# A helical minibinder against a C4-type zinc ribbon protein

The starting design is an 80-residue helical minibinder that rests its third and fourth helices against a C4-type zinc ribbon domain-containing protein from Opitutus sp. ER46.

Target: MNQMMLTLLEAQKVLLTNSDPKANTPVIEALRAKVPAPVLAHFLRLVAQHRKGVAEVRNGVCSQCHIRLPASMAAVMVKSDDIHVCEQCGSFLVLADLPSAQPTPAPTAPKTPRARKYSRQLAA

Starting design: QRLSLLRAARNDDELVLELLRFFAKNAPRSMAQVFRHEERWFERRRRRGEASEEDAEEIVEMFAGYSAELFDRFEAENFQ

Computed backbone of the complex, before any changes:
């Protein structure tokens, strides 16, 4: 079992049930010390969408999107502690060895989007 | 120049997408999937007018924290 994914799984229980940014900031900062930046950024982005950043796999099925994994991916997950990502929903994957209870997702307030026009210095 | 490009990416959605595509193409397979899903997510939000400076900043932190070598290659291809 990937220890980084277990750490993220525990944190997401708090982050999905609590929408208060001030209460979530210490949880997120503790993750920065333990999790590589691109993994953490992807995880937090999924959680902000009210999705599991880490999804358990039961009977070969992703618990976030409920789609069965390709058999080749399921086989690799059994024998590898590497990072695994669901092709359908993008959640990180962990194998569940026990009957599981899924946390109840909590809503988060959407952020006001702001798009900016592309500006590049010099294209040669 | 690296600091210039990172700064520009924070304010330029298309540059962010170009960086994501470059990293998805050149990263190890497991991390390529991460960058591919981040690209899809950011493009969707951009098209909806929902992309924020925080979204871009988080993605820029991914570039900075992941590979200076890949980032330098991207800069070389764009600042000849």
């Amino acid at each position: 079992m990937n220890q980084m994914m277990l750490t993220l799984l525990e944190a997401q229980k708090v982050l999905l049930t609590n929408s208060d940014p001030k209460a979530n900031t210490p949880v997120i900062e503790a993750l920065r010390a333990k999790v590589p930046a691109p993994v953490l950024a992807h995880f937090l982005r999924l959680v902000a969408q009210h999705r599991k950043g880490v999804a358990e796999v039961r009977n070969g099925v992703c618990s976030q999107c409920h789609i069965r994994l390709p058999a080749s991916m399921a086989a690799v997950m059994v024998k590898s502690d590497d990072i695994h990502v669901c092709e359908q929903c993008g959640s990180f994957l962990v194998l569940a060895d026990l009957p599981s209870a899924q946390p109840t997702p909590a809503p988060t307030a959407p952020k006001t989007p702001r798009a900016r026009k592309y500006s590049r210095q010099l294209a040669a | 120049q690296r600091l210039s490009l990172l700064r520009a990416a924070r304010n330029d959605d298309e540059l962010v997408l170009e960086l994501l595509r470059f990293f998805a193409k050149n990263a190890p397979r497991s991390m390529a999937q991460v960058f591919r899903h981040e690209e899809r997510w950011f493009e969707r939000r951009r098209r909806r007018g929902e992309a924020s400076e925080e979204d871009a900043e988080e993605i820029v932190e991914m570039f900075a924290g992941y590979s200076a070598e890949l980032f330098d290659r991207f800069e070389a291809e764009n600042f000849q």

All structures here are computed, and every effect on binding is a judgement of a predicted interface rather than a measurement.

The binder's Met31, Phe35, Met62 and Tyr66 gather around Pro38 on a target helix, while its Val34 lies against target His42 and Phe92. Target Arg45 forms salt bridges with binder Glu38 and Glu58 and is flanked by binder Trp41. The binder's His37 reaches a neighbouring target loop. Each candidate is made from the best design so far, the incumbent, and compared with it.

Candidate 1. The mutation p.Asp12Glu lengthens an acidic loop residue that has no stable contact with the target. Introduced into the binder, it gives a predicted affinity that is conserved. The pose shifts, but Glu12 also stays clear of the target. The starting design remains the incumbent.

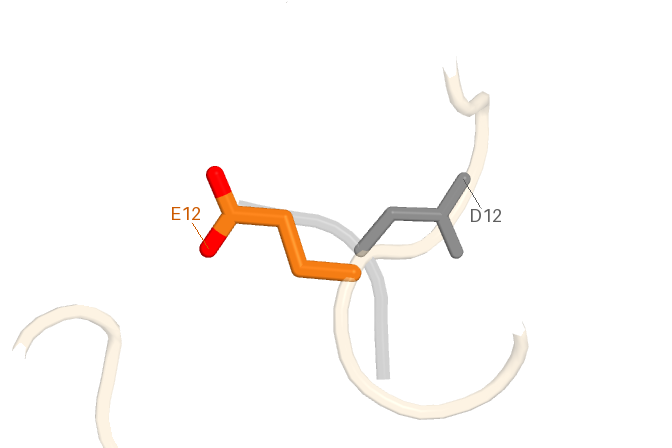
The site of p.Asp12Glu, with the old binder laid onto the new pose, the old side chain gray and the new one orange; target residues, blue in these close-ups, are too distant to appear. Throughout, dashed lines are the polar contacts of just the one model drawn; the text counts only contacts that most of the models share.

Candidate 2. Two mutations fall in helix 3: p.Arg29Pro, at a position with no lasting target contact, and p.Val34Ile, where valine lies against target His42 and Phe92. It would seem that the pair leaves predicted affinity higher. The pose shifts, and Ile34 retains both partners while adding target Pro38 and Val39. Its extra carbon plausibly fills a hydrophobic recess more fully. Pro29 makes no steady contact but could stiffen the start of the helix, so the credit cannot be assigned. Both are carried forward.

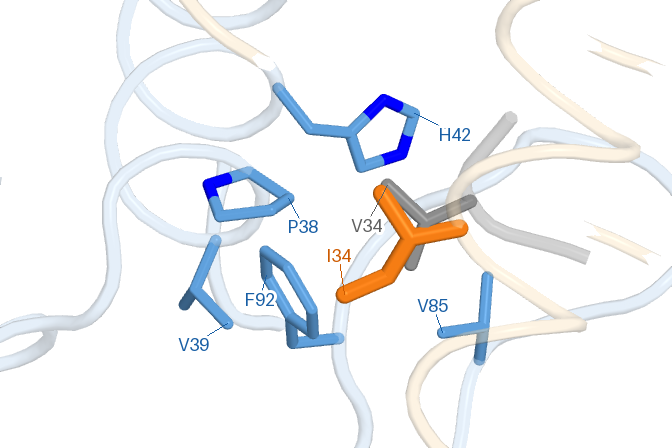
The mutation p.Val34Ile with target Pro38, Val39, His42, Val85 and Phe92.

Candidate 3. This candidate combines p.Glu38Ser, p.Arg40Lys and p.Gly65Asn. Binder Glu38 hydrogen-bonds to target His42 and pairs with Arg45, whereas binder Arg40 and Gly65 only graze target Glu87 and Ala37, respectively. Next to the incumbent, the variant is predicted to bind far worse. No reliable pose emerges. Serine lacks the reach and charge of glutamate, making that loss a reasonable suspect, although the other mutations may contribute. The incumbent stands.

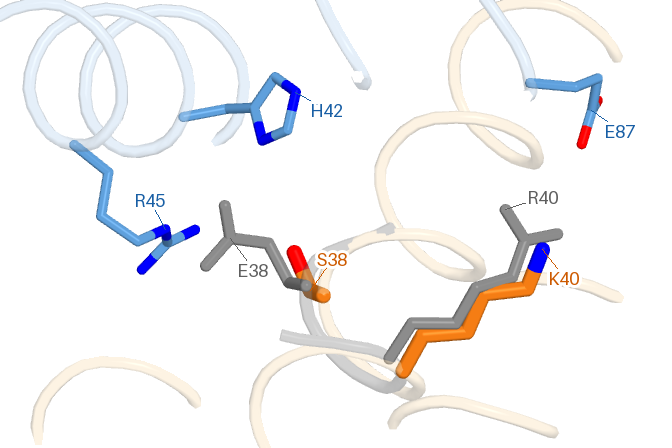
The mutations p.Glu38Ser and p.Arg40Lys with target His42, Arg45 and Glu87.

Candidate 4. The mutations are p.His37Phe, p.Glu58Asp and p.Gly65Gln. Binder His37 hydrogen-bonds to the backbone of target Cys86 and rests against Glu87 and Gly90. In this incumbent, binder Glu58 only brushes target Arg45, as Gly65 does target Ala37. The binder with these mutations should bind far less avidly than the incumbent. Its placement is too uncertain to read contacts from. Phenylalanine cannot supply the hydrogen bond, aspartate shortens an acidic arm, and glutamine adds bulk near the target; any of these might be responsible. None is retained.

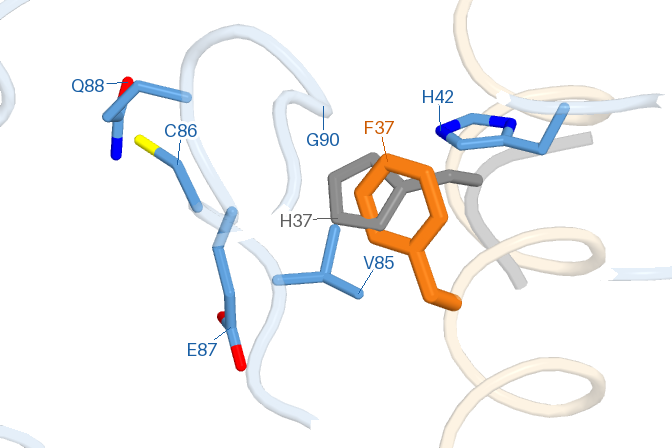
The mutation p.His37Phe with target His42, Val85, Cys86, Glu87, Gln88 and Gly90.

Candidate 5. In helix 4, p.Tyr66Trp enlarges an aromatic ring that sits against target Pro38. Once introduced, it gives a computed affinity that is essentially unchanged. Trp66 meets the same proline and finds no further partner. Aromatic faces pair well with proline rings, and either side chain appears sufficient here. Tyr66 stays.

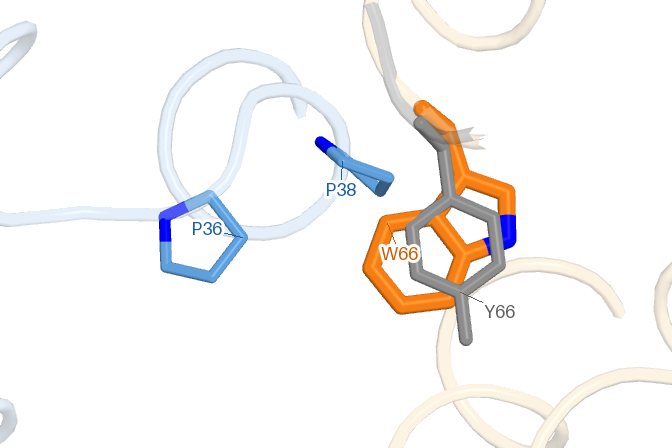
The mutation p.Tyr66Trp with target Pro36 and Pro38.

Candidate 6. Also in helix 4, p.Phe63Ala removes a ring that has no regular contact with the target. It would seem that this leaves modelled affinity higher. Ala63 makes no such contact either, so the interface does not explain the gain. An effect on how the binder's own helices settle is possible. The candidate becomes the incumbent.

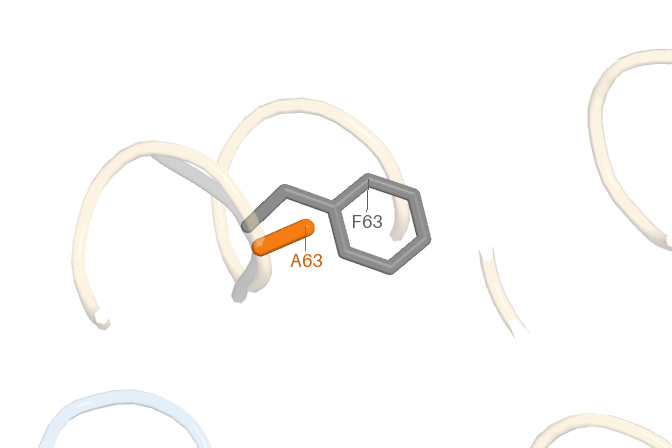
The site of p.Phe63Ala, with no target residue close enough to draw.

Candidate 7. Here p.Glu38Tyr, p.Arg40Lys and p.Tyr66Gln come together. Binder Glu38 engages target His42 and Arg45, binder Arg40 now forms a salt bridge with target Glu87, and binder Tyr66 covers target Pro38. Beside the incumbent, the variant is expected to bind far worse, and it is set aside. The complex has no dependable geometry. As in candidate 3, the charge opposite target Arg45 is gone, which suggests a shared cause. However, both candidates also carry p.Arg40Lys, and this one gives up an aromatic ring, so Glu38 is implicated without being isolated.

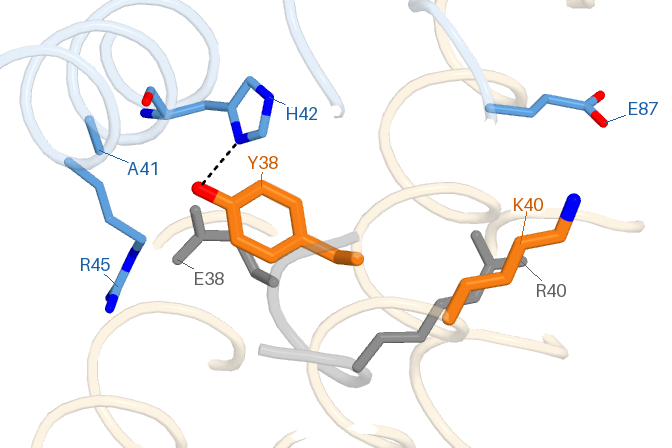
The mutations p.Glu38Tyr and p.Arg40Lys with target Ala41, His42, Arg45 and Glu87.

Candidate 8. The mutation p.His37Gln replaces the imidazole that bonds to the backbone of target Cys86 and touches Val85, Glu87 and Gly90. The binder carrying it should bind more avidly than the incumbent. Gln37 hydrogen-bonds to the backbones of both Cys86 and Glu87 and lies against target His42 and Gly90. Nearby, binder Gln33 gains a bond to the backbone of target Ile83 and contact with His84, while binder Arg40 bonds to the Glu87 backbone. A flexible amide, able to donate and accept hydrogen bonds, probably matches this exposed main chain better than a rigid ring does. That reading also fits the result with phenylalanine in candidate 4. Gln37 is adopted.

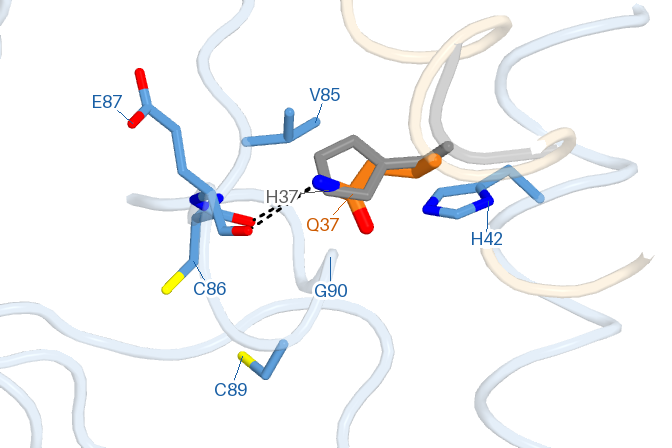
The mutation p.His37Gln with target His42, Val85, Cys86, Glu87, Cys89 and Gly90.

Candidate 9. Early in helix 3, p.Met31Tyr changes a residue that leans on target Pro38 and Val39. Placed in the binder, it gives a predicted affinity that is improved. Tyr31 keeps those contacts and extends to target Pro36 and Ile83. Binder Ser30 gains a hydrogen bond to target Asp82, although binder Gln33 loses its hold on Ile83 and His84. The broad ring appears to span the nonpolar surface between the target's helix and loop better than methionine. This is the new incumbent.

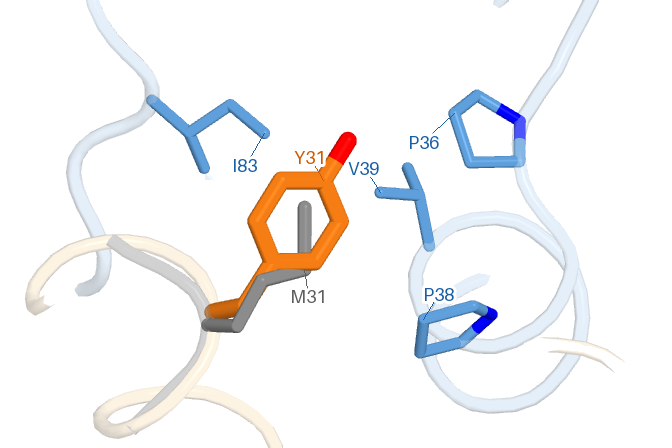
The mutation p.Met31Tyr with target Pro36, Pro38, Val39 and Ile83.

Candidate 10. The mutations p.Gln1Gly and p.Pro28Thr lie in loops, and p.Glu77Arg lies in helix 5; none of the original residues contacts the target consistently. Together they would seem to leave computed affinity higher. The replacements also make no steady contact. Binder Gln33 recovers its bond to the backbone of target Ile83, while binder Ser30 ceases to rest on that residue. Any benefit is presumably indirect and cannot be traced to one mutation. All three go forward.

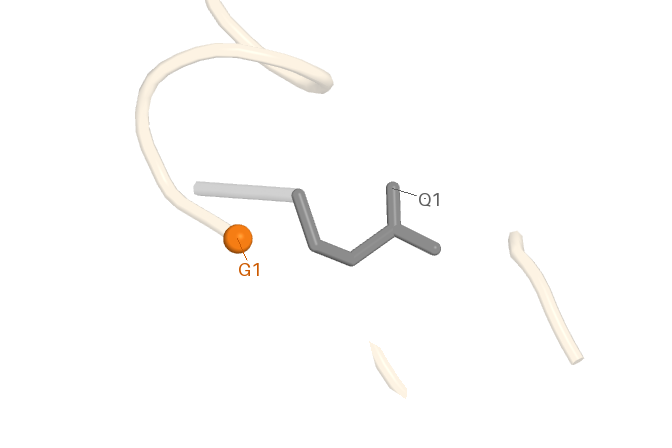
The site of p.Gln1Gly, with the old binder laid onto the new pose and no target residue near enough to show.

Candidate 11. In helix 2, p.Phe23Met exchanges an aromatic residue without stable target contacts for a flexible hydrophobic one. Next to the incumbent, the variant is predicted to bind about equally well. Met23 likewise stays off the interface, and the fold apparently accommodates either. Phe23 is kept.

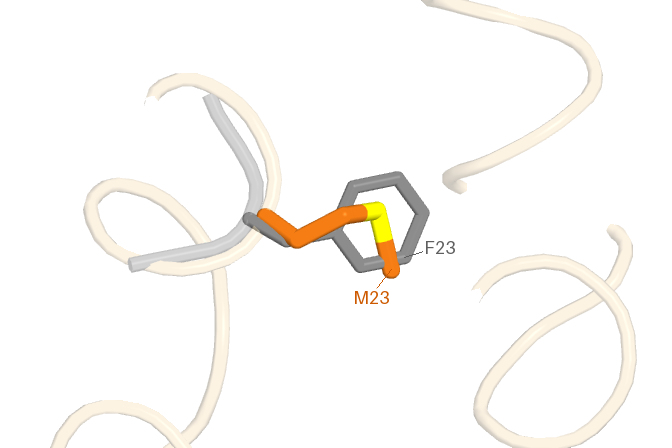
The site of p.Phe23Met, with no target residue in range.

Candidate 12. The mutation p.Leu6Phe adds bulk in helix 1, where leucine does not engage the target. The resulting binder should bind about as avidly as the incumbent. The added ring finds no target partner, which probably accounts for the neutral result. Leu6 remains.

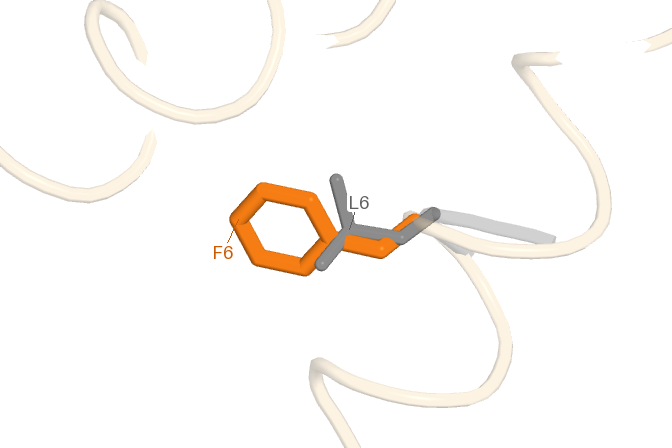
The site of p.Leu6Phe, too far from the target for any of its residues to be drawn.

Candidate 13. This candidate pairs p.Gln33Ile with p.Met62Tyr. Binder Gln33 hydrogen-bonds to the backbones of target Ile83 and Val85 and lies along His84 and Val85; binder Met62 contacts target Pro38 and Ala41. Introduced together, the mutations give a predicted affinity that is compromised. Ile33 touches target Val85 and Glu87 but cannot make the amide's bonds, and binder Gln37 loses its bond to target Cys86. Tyr62 adds contact with target Ala37, binder Ser30 bonds to the Ile83 backbone, and binder Glu38 settles against target His42. These gains seem not to repay the disrupted hydrogen bonding along the loop, though the tyrosine could itself be unfavorable. Neither mutation is kept.

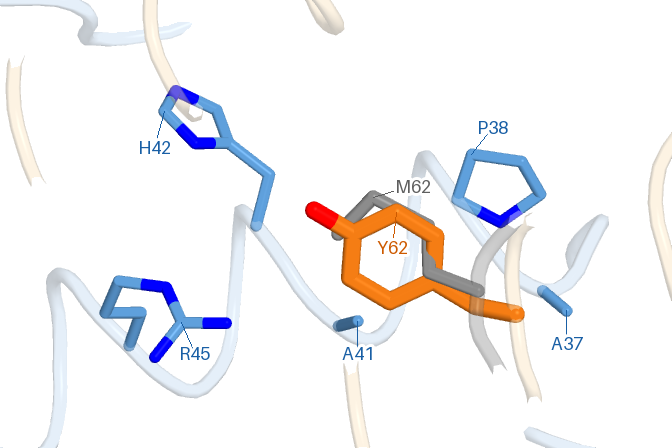
The mutation p.Met62Tyr with target Ala37, Pro38, Ala41, His42 and Arg45.

Candidate 14. In helix 2, p.Lys25Arg swaps basic side chains at a position without sustained target contact. It would seem to leave modelled affinity where it was. Arg25 preserves the charge and acquires no partner on the target, so little effect is to be expected. The incumbent is unchanged.

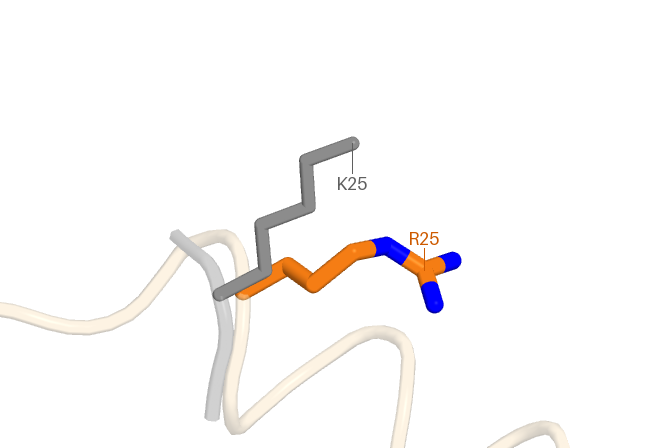
The site of p.Lys25Arg, with no target residue nearby to draw.

Candidate 15. The mutation p.Phe35Leu trims a helix 3 side chain that presses on target Pro38. Against the incumbent, the variant is predicted to bind worse. Leu35 no longer holds contact with the target, and a new contact between binder Glu38 and target His42 evidently does not compensate. Since leucine is also hydrophobic, the reach and flat face of phenylalanine are probably what count. Phe35 is retained.

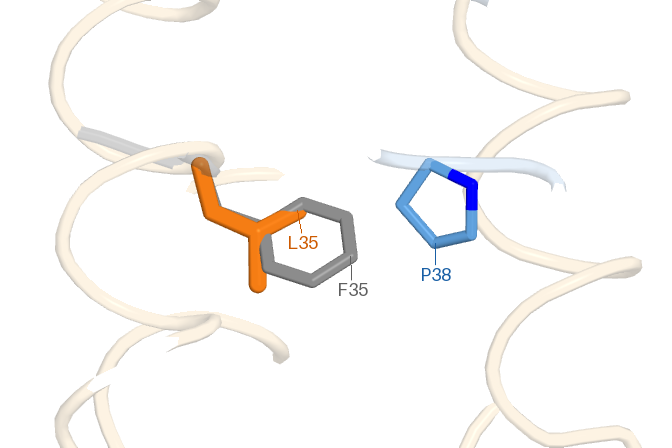
The mutation p.Phe35Leu with target Pro38.

Candidate 16. The mutation p.Glu39Leu removes a charge from helix 3, at a residue with no persistent target contact. The binder with this change should bind about as avidly as the incumbent. Leu39 makes no steady contact either, suggesting that a hydrophobic group offers little here despite its interface neighbours. Glu39 stays.

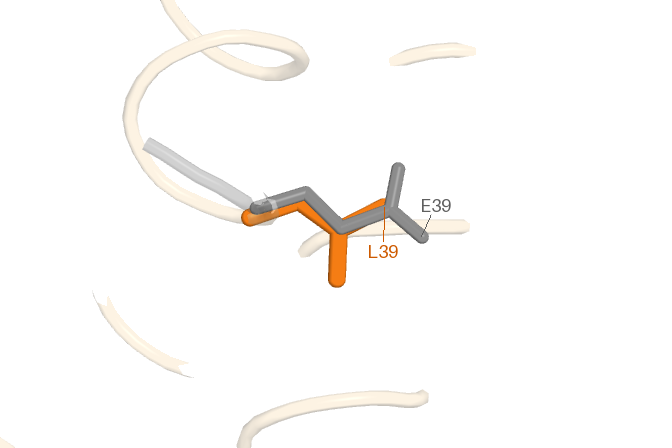
The site of p.Glu39Leu, with no target residue close enough to show.

The best design overall is candidate 10, which carries p.Gln1Gly, p.Pro28Thr, p.Arg29Pro, p.Met31Tyr, p.Val34Ile, p.His37Gln, p.Phe63Ala and p.Glu77Arg. It is predicted to bind far better than the starting design, and its interface is modelled with confidence.

Final design: GRLSLLRAARNDDELVLELLRFFAKNATPSYAQIFRQEERWFERRRRRGEASEEDAEEIVEMAAGYSAELFDRFEARNFQ

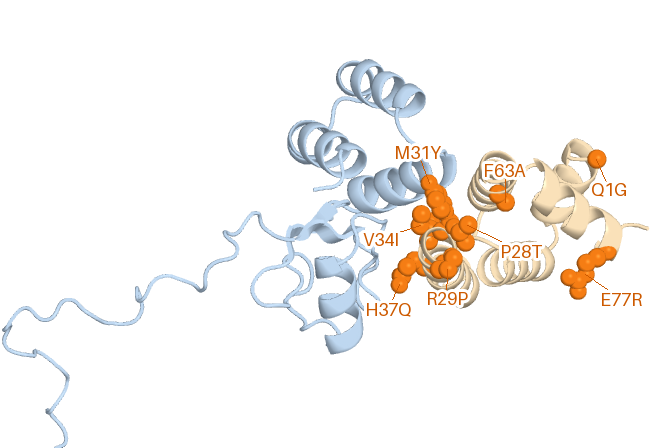
The whole final complex, with the target pale blue, the binder pale orange and side chains that differ from the start as orange spheres.

The predictions favor a binder that serves three neighbouring surfaces of this target. Around target Pro38 and Val39, they favor broad nonpolar coverage: tyrosine at binder position 31, phenylalanine at 35, and tyrosine or tryptophan at 66. Met62 completes this cluster, along with Ile34, which also reaches target His42 and Phe92.

Along the target loop from Asp82 to Gly90, they favor hydrogen-bonding side chains. Binder Gln33, Gln37 and Arg40 address its backbone, and binder Ser30 meets Asp82. At target His42 and Arg45, they favor keeping binder Glu38, with Glu58 as a further counter-charge and Trp41 alongside the arginine.

The clearest change to avoid is shrinking Phe35 to leucine. Nonpolar residues at binder positions 33 and 37, and replacement of Glu38 or Arg40, also look risky, although that evidence comes from combined mutations. Changes away from the interface are often neutral in the predictions, and when they help, the contacts do little to explain why.